The binder covers a patch of β-strands and an adjoining glycine-rich loop on ferrous iron transport protein A from Sphaerisporangium. Leucine and phenylalanine side chains make part of this surface hydrophobic, while several glutamates and an arginine supply charge. The starting design is a helical minibinder of 87 residues.

Target sequence: MEYTVKVRRGVDAEAWGMRIGIRRFTGGDGPRAVLLGVRAAGAAEPEAFLLGPGESAEAGGRVLVVREIAAEHVLVASEGEPWPGAGTEPPA

Starting binder sequence: SALAALDEDFVRRVRRRLLEALKRGRSITNVIYEAFVELVEEYGYSKEEARRLLEAFLETFAKDLSEEERRRVMENLEVVVDFMESQ

The predicted pose of the binder on its target:
């Protein structure tokens, strides 16, 4: 089952055993994209992916999809529950 | 040609990653972004040179793709260029 996590600008989210953050957005009036930073548990280095709406990347043995890019957050989706205790969102 | 100026290993790696992304539905934008960054930061090209080299490469890569796929690939280059120029 696909779950969606809201990742806010300036606040890393923890989900699916990963730390997920926004490094940058595209500026101006051009197509929207986000530089998404991802660090899986135990990883020596974080990874970064430039993703537009509907695009996906593979990180931490799973697929992450950017479902929406808003002004101050993005919606990131993946298969499986993001946290123990399903349906509970982490605190900001 | 512009392609002859590019490192052979770089061309092989980027081509492979683009094909995998197209077949698996992964981000073409990210593949182009990483390639652009590599040309600038590792190979020492200016952003203008990297854009020109990648444009030529992508046009060649896309010659066997459908018109829609080619347009999508070239639009992704524009997203990357805009991103790199805005920063």
């Amino acid at each position: 089952m696909e779950y969606t996590v809201k990742v806010r600008r300036g606040v890393d989210a923890e989900a699916w055993g990963m730390r997920i953050g926004i490094r940058r957005f595209t500026g101006g009036d051009g197509p929207r994209a986000v530089l998404l930073g991802v660090r899986a548990a135990g990883a020596a280095e974080p990874e970064a992916f430039l993703l537009g709406p509907g695009e996906s990347a593979e990180a931490g043995g799973r697929v992450l999809v950017v479902r929406e890019i808003a002004a101050e957050h993005v919606l990131v989706a993946s298969e499986g529950e993001p946290w123990p205790g399903a349906g509970t969102e982490p605190p900001a | 040609s512009a392609l002859a100026a590019l490192d052979e290993d770089f061309v092989r790696r980027v081509r492979r990653r683009l094909l995998e992304a197209l077949k698996r539905g992964r981000s073409i934008t990210n593949v182009i972004y990483e390639a652009f960054v590599e040309l600038v930061e590792e190979y020492g090209y200016s952003k203008e040179e990297a854009r020109r080299l990648l444009e030529a490469f992508l046009e060649t890569f896309a010659k066997d793709l459908s018109e829609e796929e080619r347009r999508r690939v070239m639009e992704n280059l524009e997203v990357v260029v805009d991103f790199m120029e805005s920063q």

All structures and outcomes described here are computed predictions, and none has been checked by experiment. Each mutant is compared with the template, the best design up to that point. Edited positions always belong to the binder.

## Mutant 1: N30T

N30, in the binder's second helix, rests against target F49 and hydrogen-bonds to the backbone of target L50, including a main-chain to main-chain bond. N30T is predicted to impair binding. The mutant has no reliably placed complex, so its contacts cannot be read. Threonine is shorter than asparagine and branches close to the backbone, which may suit this spot less well in the starting design.

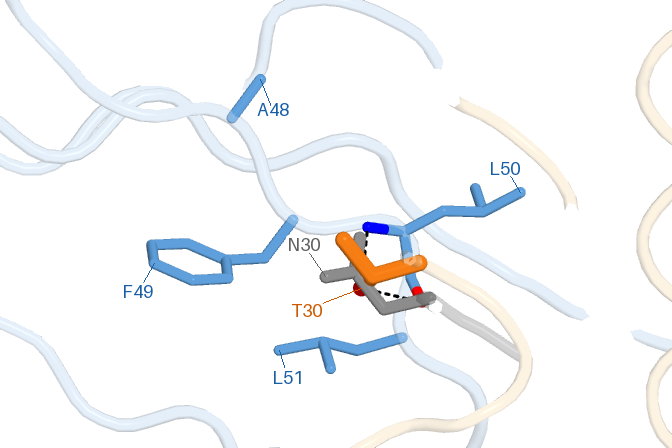
N30T is shown near target A48, F49, L50 and L51, with the old side chain gray, the new one orange and target residues blue. Throughout, dashed lines are the polar contacts of just the one model drawn; only those that persist from model to model count as bonds in the text.

## Mutant 2: F83Y

F83, in the fourth helix, lies against target R24, F25, T26, L35 and L50. With F83Y, the design comes out far behind in the prediction, and its position on the target becomes uncertain. Tyrosine adds only a hydroxyl, so the likely explanation is that this largely hydrophobic site has no room or no partner for a polar tip.

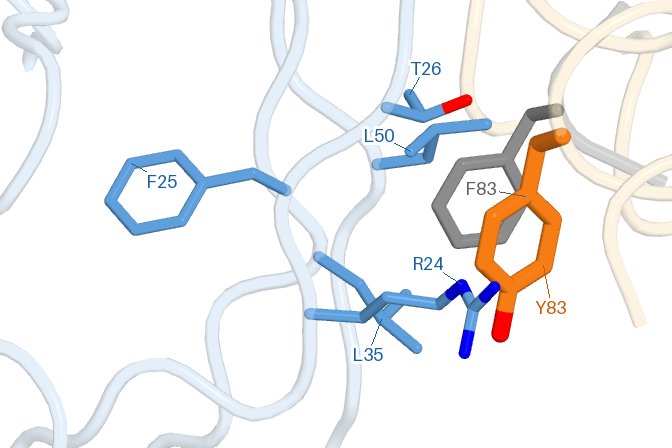
F83Y is shown with target R24, F25, T26, L35 and L50.

## Mutant 3: G25S

G25 sits in the loop between the first two helices, where its backbone hydrogen-bonds to target S56. Predicted binding is essentially unchanged by G25S. The serine only grazes S56, which suggests that the original bond contributes little by itself. The starting design remains the template.

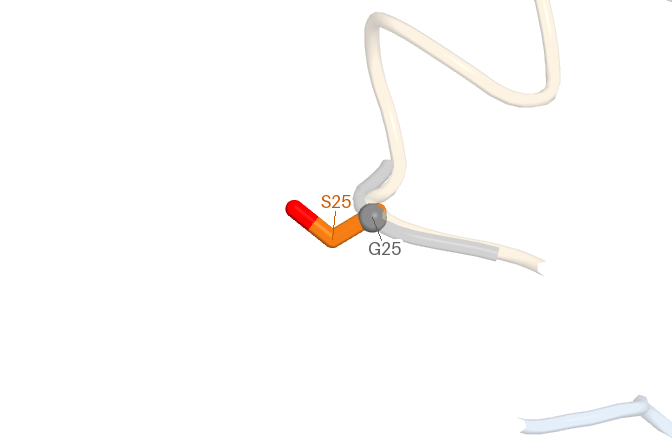
The G25S site is shown, with no target residue near enough to be drawn.

## Mutant 4: N76D

N76D replaces a fourth-helix asparagine that makes only marginal contact with target E55. The mutant is predicted to bind worse, and no dependable binding arrangement emerges. Aspartate keeps roughly the same shape but brings a negative charge near the glutamate, making repulsion a plausible cause.

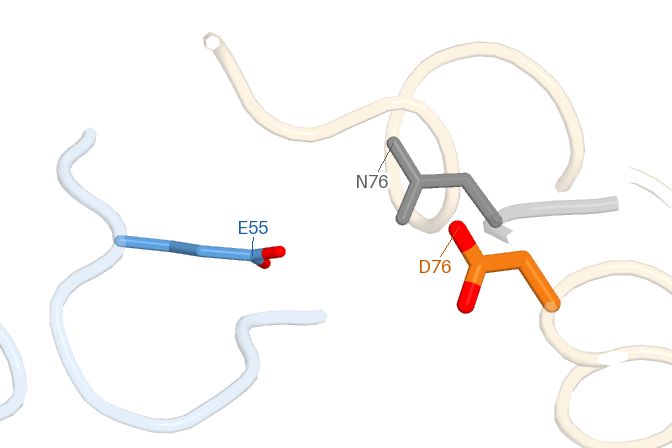
N76D is shown beside target E55.

## Mutant 5: D82Y

D82, also in the fourth helix, has no persistent contact with the target. D82Y is predicted to boost binding greatly. The tyrosine lies along the target's glycine-rich loop, touching T26, G27, G30 and P31 and hydrogen-bonding to the backbone of G27 and G30. Glycines leave the main chain exposed, so a flat ring with a polar group can approach closely, and this added interface probably accounts for the gain. The D82Y mutant becomes the template.

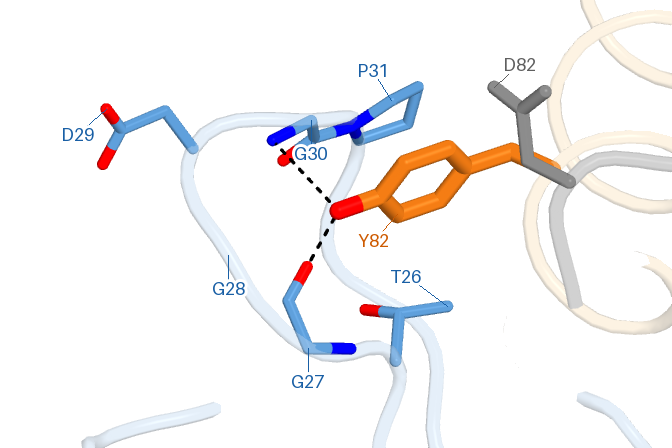
D82Y is shown against the target loop from T26 to P31.

## Mutant 6: R26Q

In the template, R26 of the binder's loop contacts target S56, E58 and V63 and forms a salt bridge with E58. R26Q comes out behind in the prediction. Glutamine still touches E58 and hydrogen-bonds to it, but no longer packs against S56 or V63. The salt bridge from binder R24 to E58 also disappears. A neutral, shorter side chain apparently cannot replace the charge and reach of arginine.

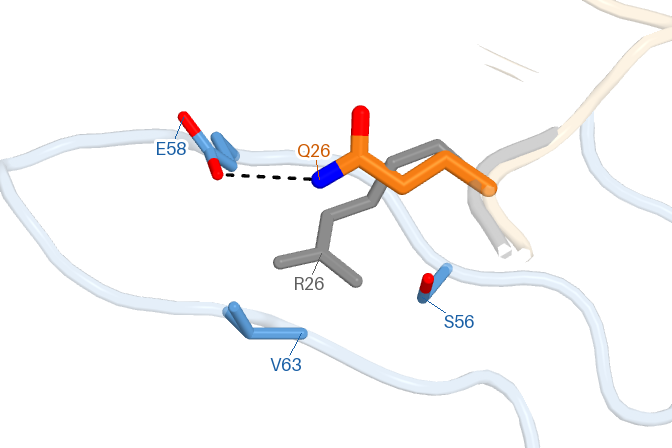
R26Q is shown with target S56, E58 and V63.

## Mutant 7: Y82H

Y82H puts a smaller ring in place of the tyrosine that covers target T26, G27, G30 and P31. The prediction puts this mutant about level with the template. Histidine still rests on T26, G30 and P31, and hydrogen-bonds to the backbone of target G27 and D29. Either polar aromatic ring seems able to serve this loop, and the template keeps Y82.

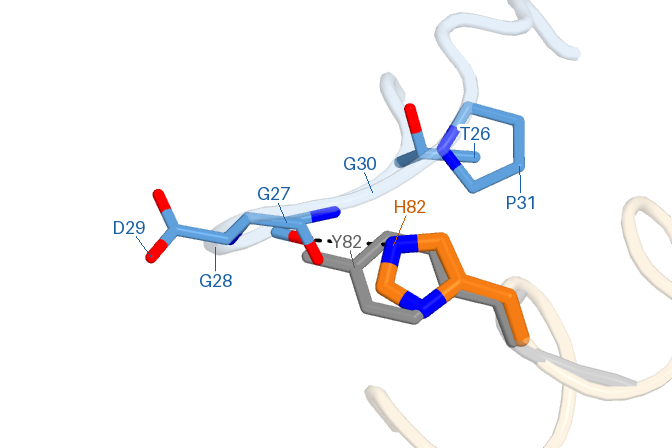
Y82H is shown beside target residues T26 through P31.

## Mutant 8: Y82P

Y82P substitutes proline for the same tyrosine, with its ring contacts and its hydrogen bonds to target G27 and G30. Binding is predicted to diminish sharply, and the binder cannot be placed with confidence. Proline lacks both the reach and the polar group of tyrosine. It also has no backbone NH, so it may distort the helix that carries binder F83.

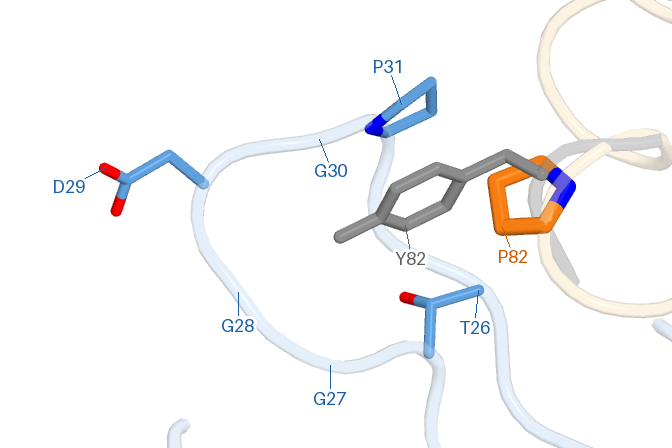
Y82P is overlaid on the earlier design's pose, next to target T26 through P31.

## Mutant 9: S27D

Binder S27, in the loop, hydrogen-bonds to target E55 and pairs its main chain with that of target S56. S27D is predicted to impair binding severely. Aspartate retains the main-chain bond and touches target A57, but the bond to E55 is gone. Replacing a hydroxyl donor with a carboxylate next to a glutamate probably turns an attraction into a repulsion.

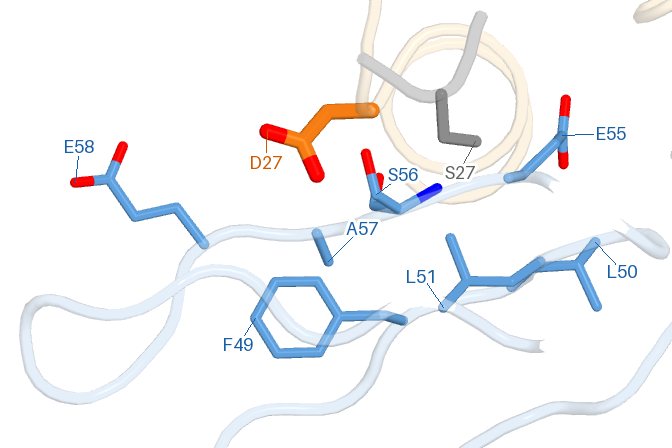
S27D is shown among target F49 to L51 and E55 to E58.

## Mutant 10: N30T

N30T is now made in the template carrying D82Y, where N30 still meets target F49 and the backbone of L50. This mutant is predicted to bind worse. Threonine keeps the contact with F49 and the hydrogen bonds to L50, so the contacts do not explain the decline.

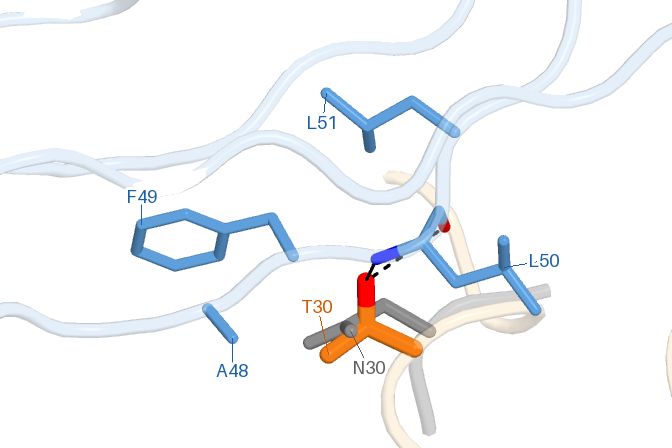
N30T is shown next to target A48, F49, L50 and L51.

## Mutant 11: F83R

F83R places arginine where the phenyl ring meets target R24, F25, T26, L35 and L50. The mutant falls far behind in the prediction, with no well-defined complex. A positive charge is probably costly both against the leucines and beside target R24. Together with F83Y, this points to a site that favors a fully nonpolar side chain.

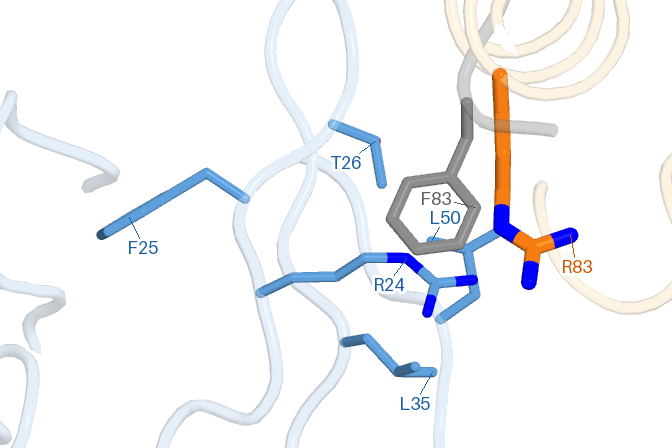
F83R is shown with target R24, F25, T26, L35 and L50.

## Mutant 12: Y82N

Y82N exchanges the tyrosine lying on the target's T26 to P31 loop for a small amide. The edit is predicted to diminish binding. Asparagine makes only a glancing contact with target G30. Since histidine holds its own here and asparagine does not, hydrogen-bonding ability alone seems insufficient without a ring to cover the loop.

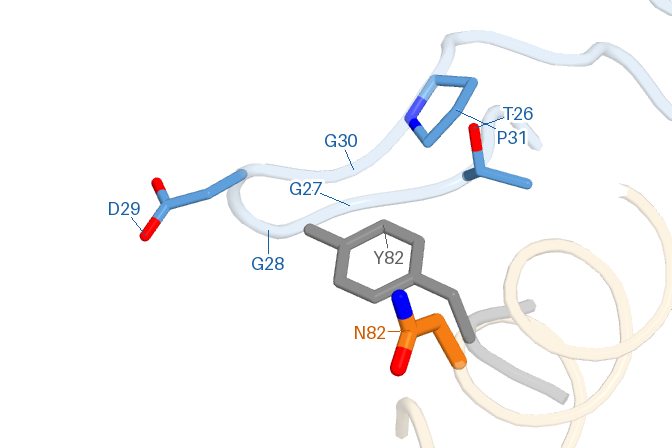
Y82N is shown near the target loop from T26 to P31.

## Mutant 13: E34R

E34, in the second helix, only brushes target A48. Reversing its charge with E34R is predicted to improve binding. The arginine forms a salt bridge with target E47, hydrogen-bonds to the backbone of A48 and lies against F49. Elsewhere, the backbone of binder F83 and binder S86 gain hydrogen bonds to target R24. A long, positive side chain likely complements this acidic part of the surface better than glutamate does. E34R joins D82Y in the template.

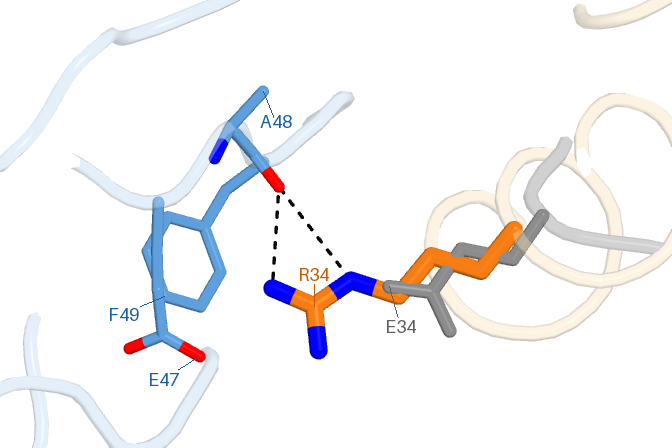
E34R is shown with target E47, A48 and F49.

## Mutant 14: E75S

E75 lies in the fourth helix and makes no lasting target contact. The E75S mutant comes out behind in the prediction. Serine does not engage the target either, although the distant bond from binder G25 to target S56 is lost. The contacts offer no clear explanation; serine's lower helix propensity is one possibility.

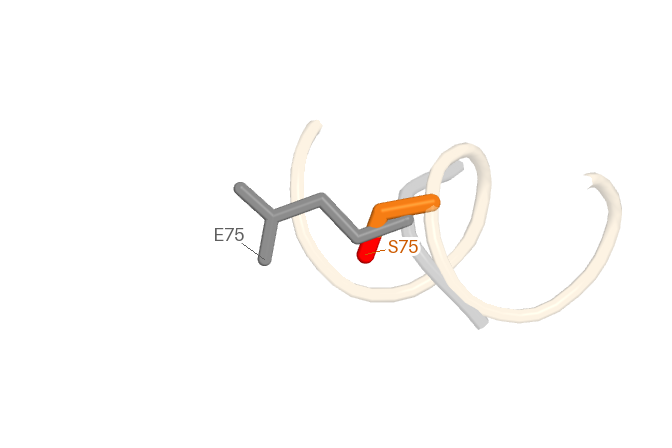
The E75S site is shown, with no target residue within drawing range.

## Mutant 15: N30T

N30T is made in the E34R+D82Y template, again replacing the asparagine that contacts target F49 and the L50 backbone. Here predicted binding stays about the same. Threonine preserves those contacts, while binder S27 trades its hydrogen bond to target E55 for one to the L50 backbone. The cost of threonine thus appears to depend on the rest of the binder, though it offers no predicted gain in any background tried. N30 is retained.

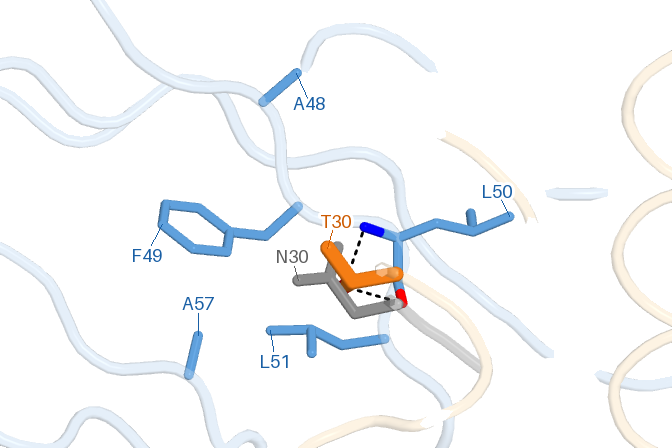
N30T is shown with target A48 to L51 and A57.

## Mutant 16: Y33I

Y33, in the second helix, rests on target L35 and L50, the leucines that binder F83 also contacts. Y33I is predicted to bind much worse, and the model settles on no reliable arrangement. Isoleucine is hydrophobic but shorter and β-branched, so it probably cannot cover the leucines as the broad ring does.

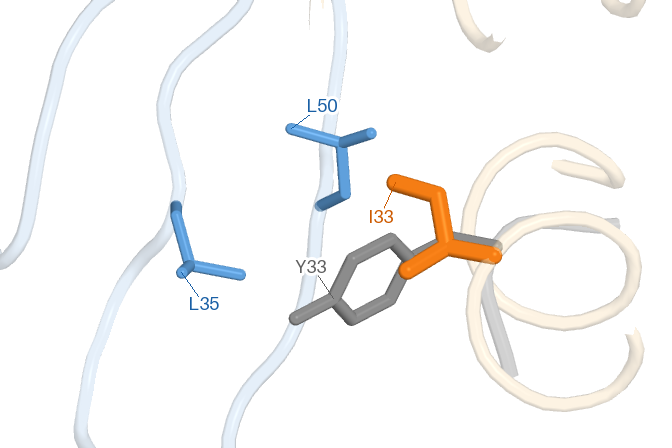
Y33I is superimposed on the earlier design's pose, with target L35 and L50.

## The resulting design

The best design is E34R+D82Y. It comes out far ahead of the starting design in the prediction, and its interface is modelled with confidence.

Final binder sequence: SALAALDEDFVRRVRRRLLEALKRGRSITNVIYRAFVELVEEYGYSKEEARRLLEAFLETFAKDLSEEERRRVMENLEVVVYFMESQ

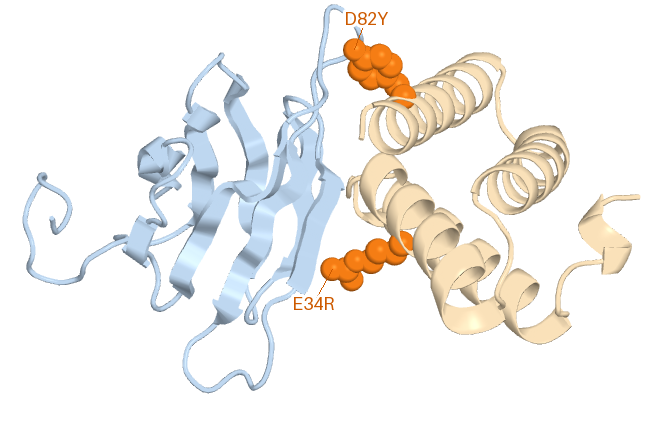
The whole final complex is shown with the target pale blue, the binder pale orange and the side chains that differ from the start as orange spheres.

## What the predictions favor

The predictions favor aromatic rings over the target's hydrophobic patch, with binder Y33 and F83 both covering target L35 and L50. They disfavor isoleucine at 33 and an added hydroxyl or positive charge at 83. At binder position 82, a polar aromatic ring, tyrosine or histidine, suits the glycine-rich loop, whereas aspartate, asparagine and proline fare worse.

Around the target's glutamates, the predictions favor positive charges and hydrogen-bond donors: binder R34 at target E47, binder R24 and R26 at target E58, and binder S27 near target E55. Aspartate at binder positions 27 and 76, both close to E55, is best avoided. Asparagine is the safer choice at 30, against the target L50 backbone, and E75 is worth keeping over serine even without a steady contact.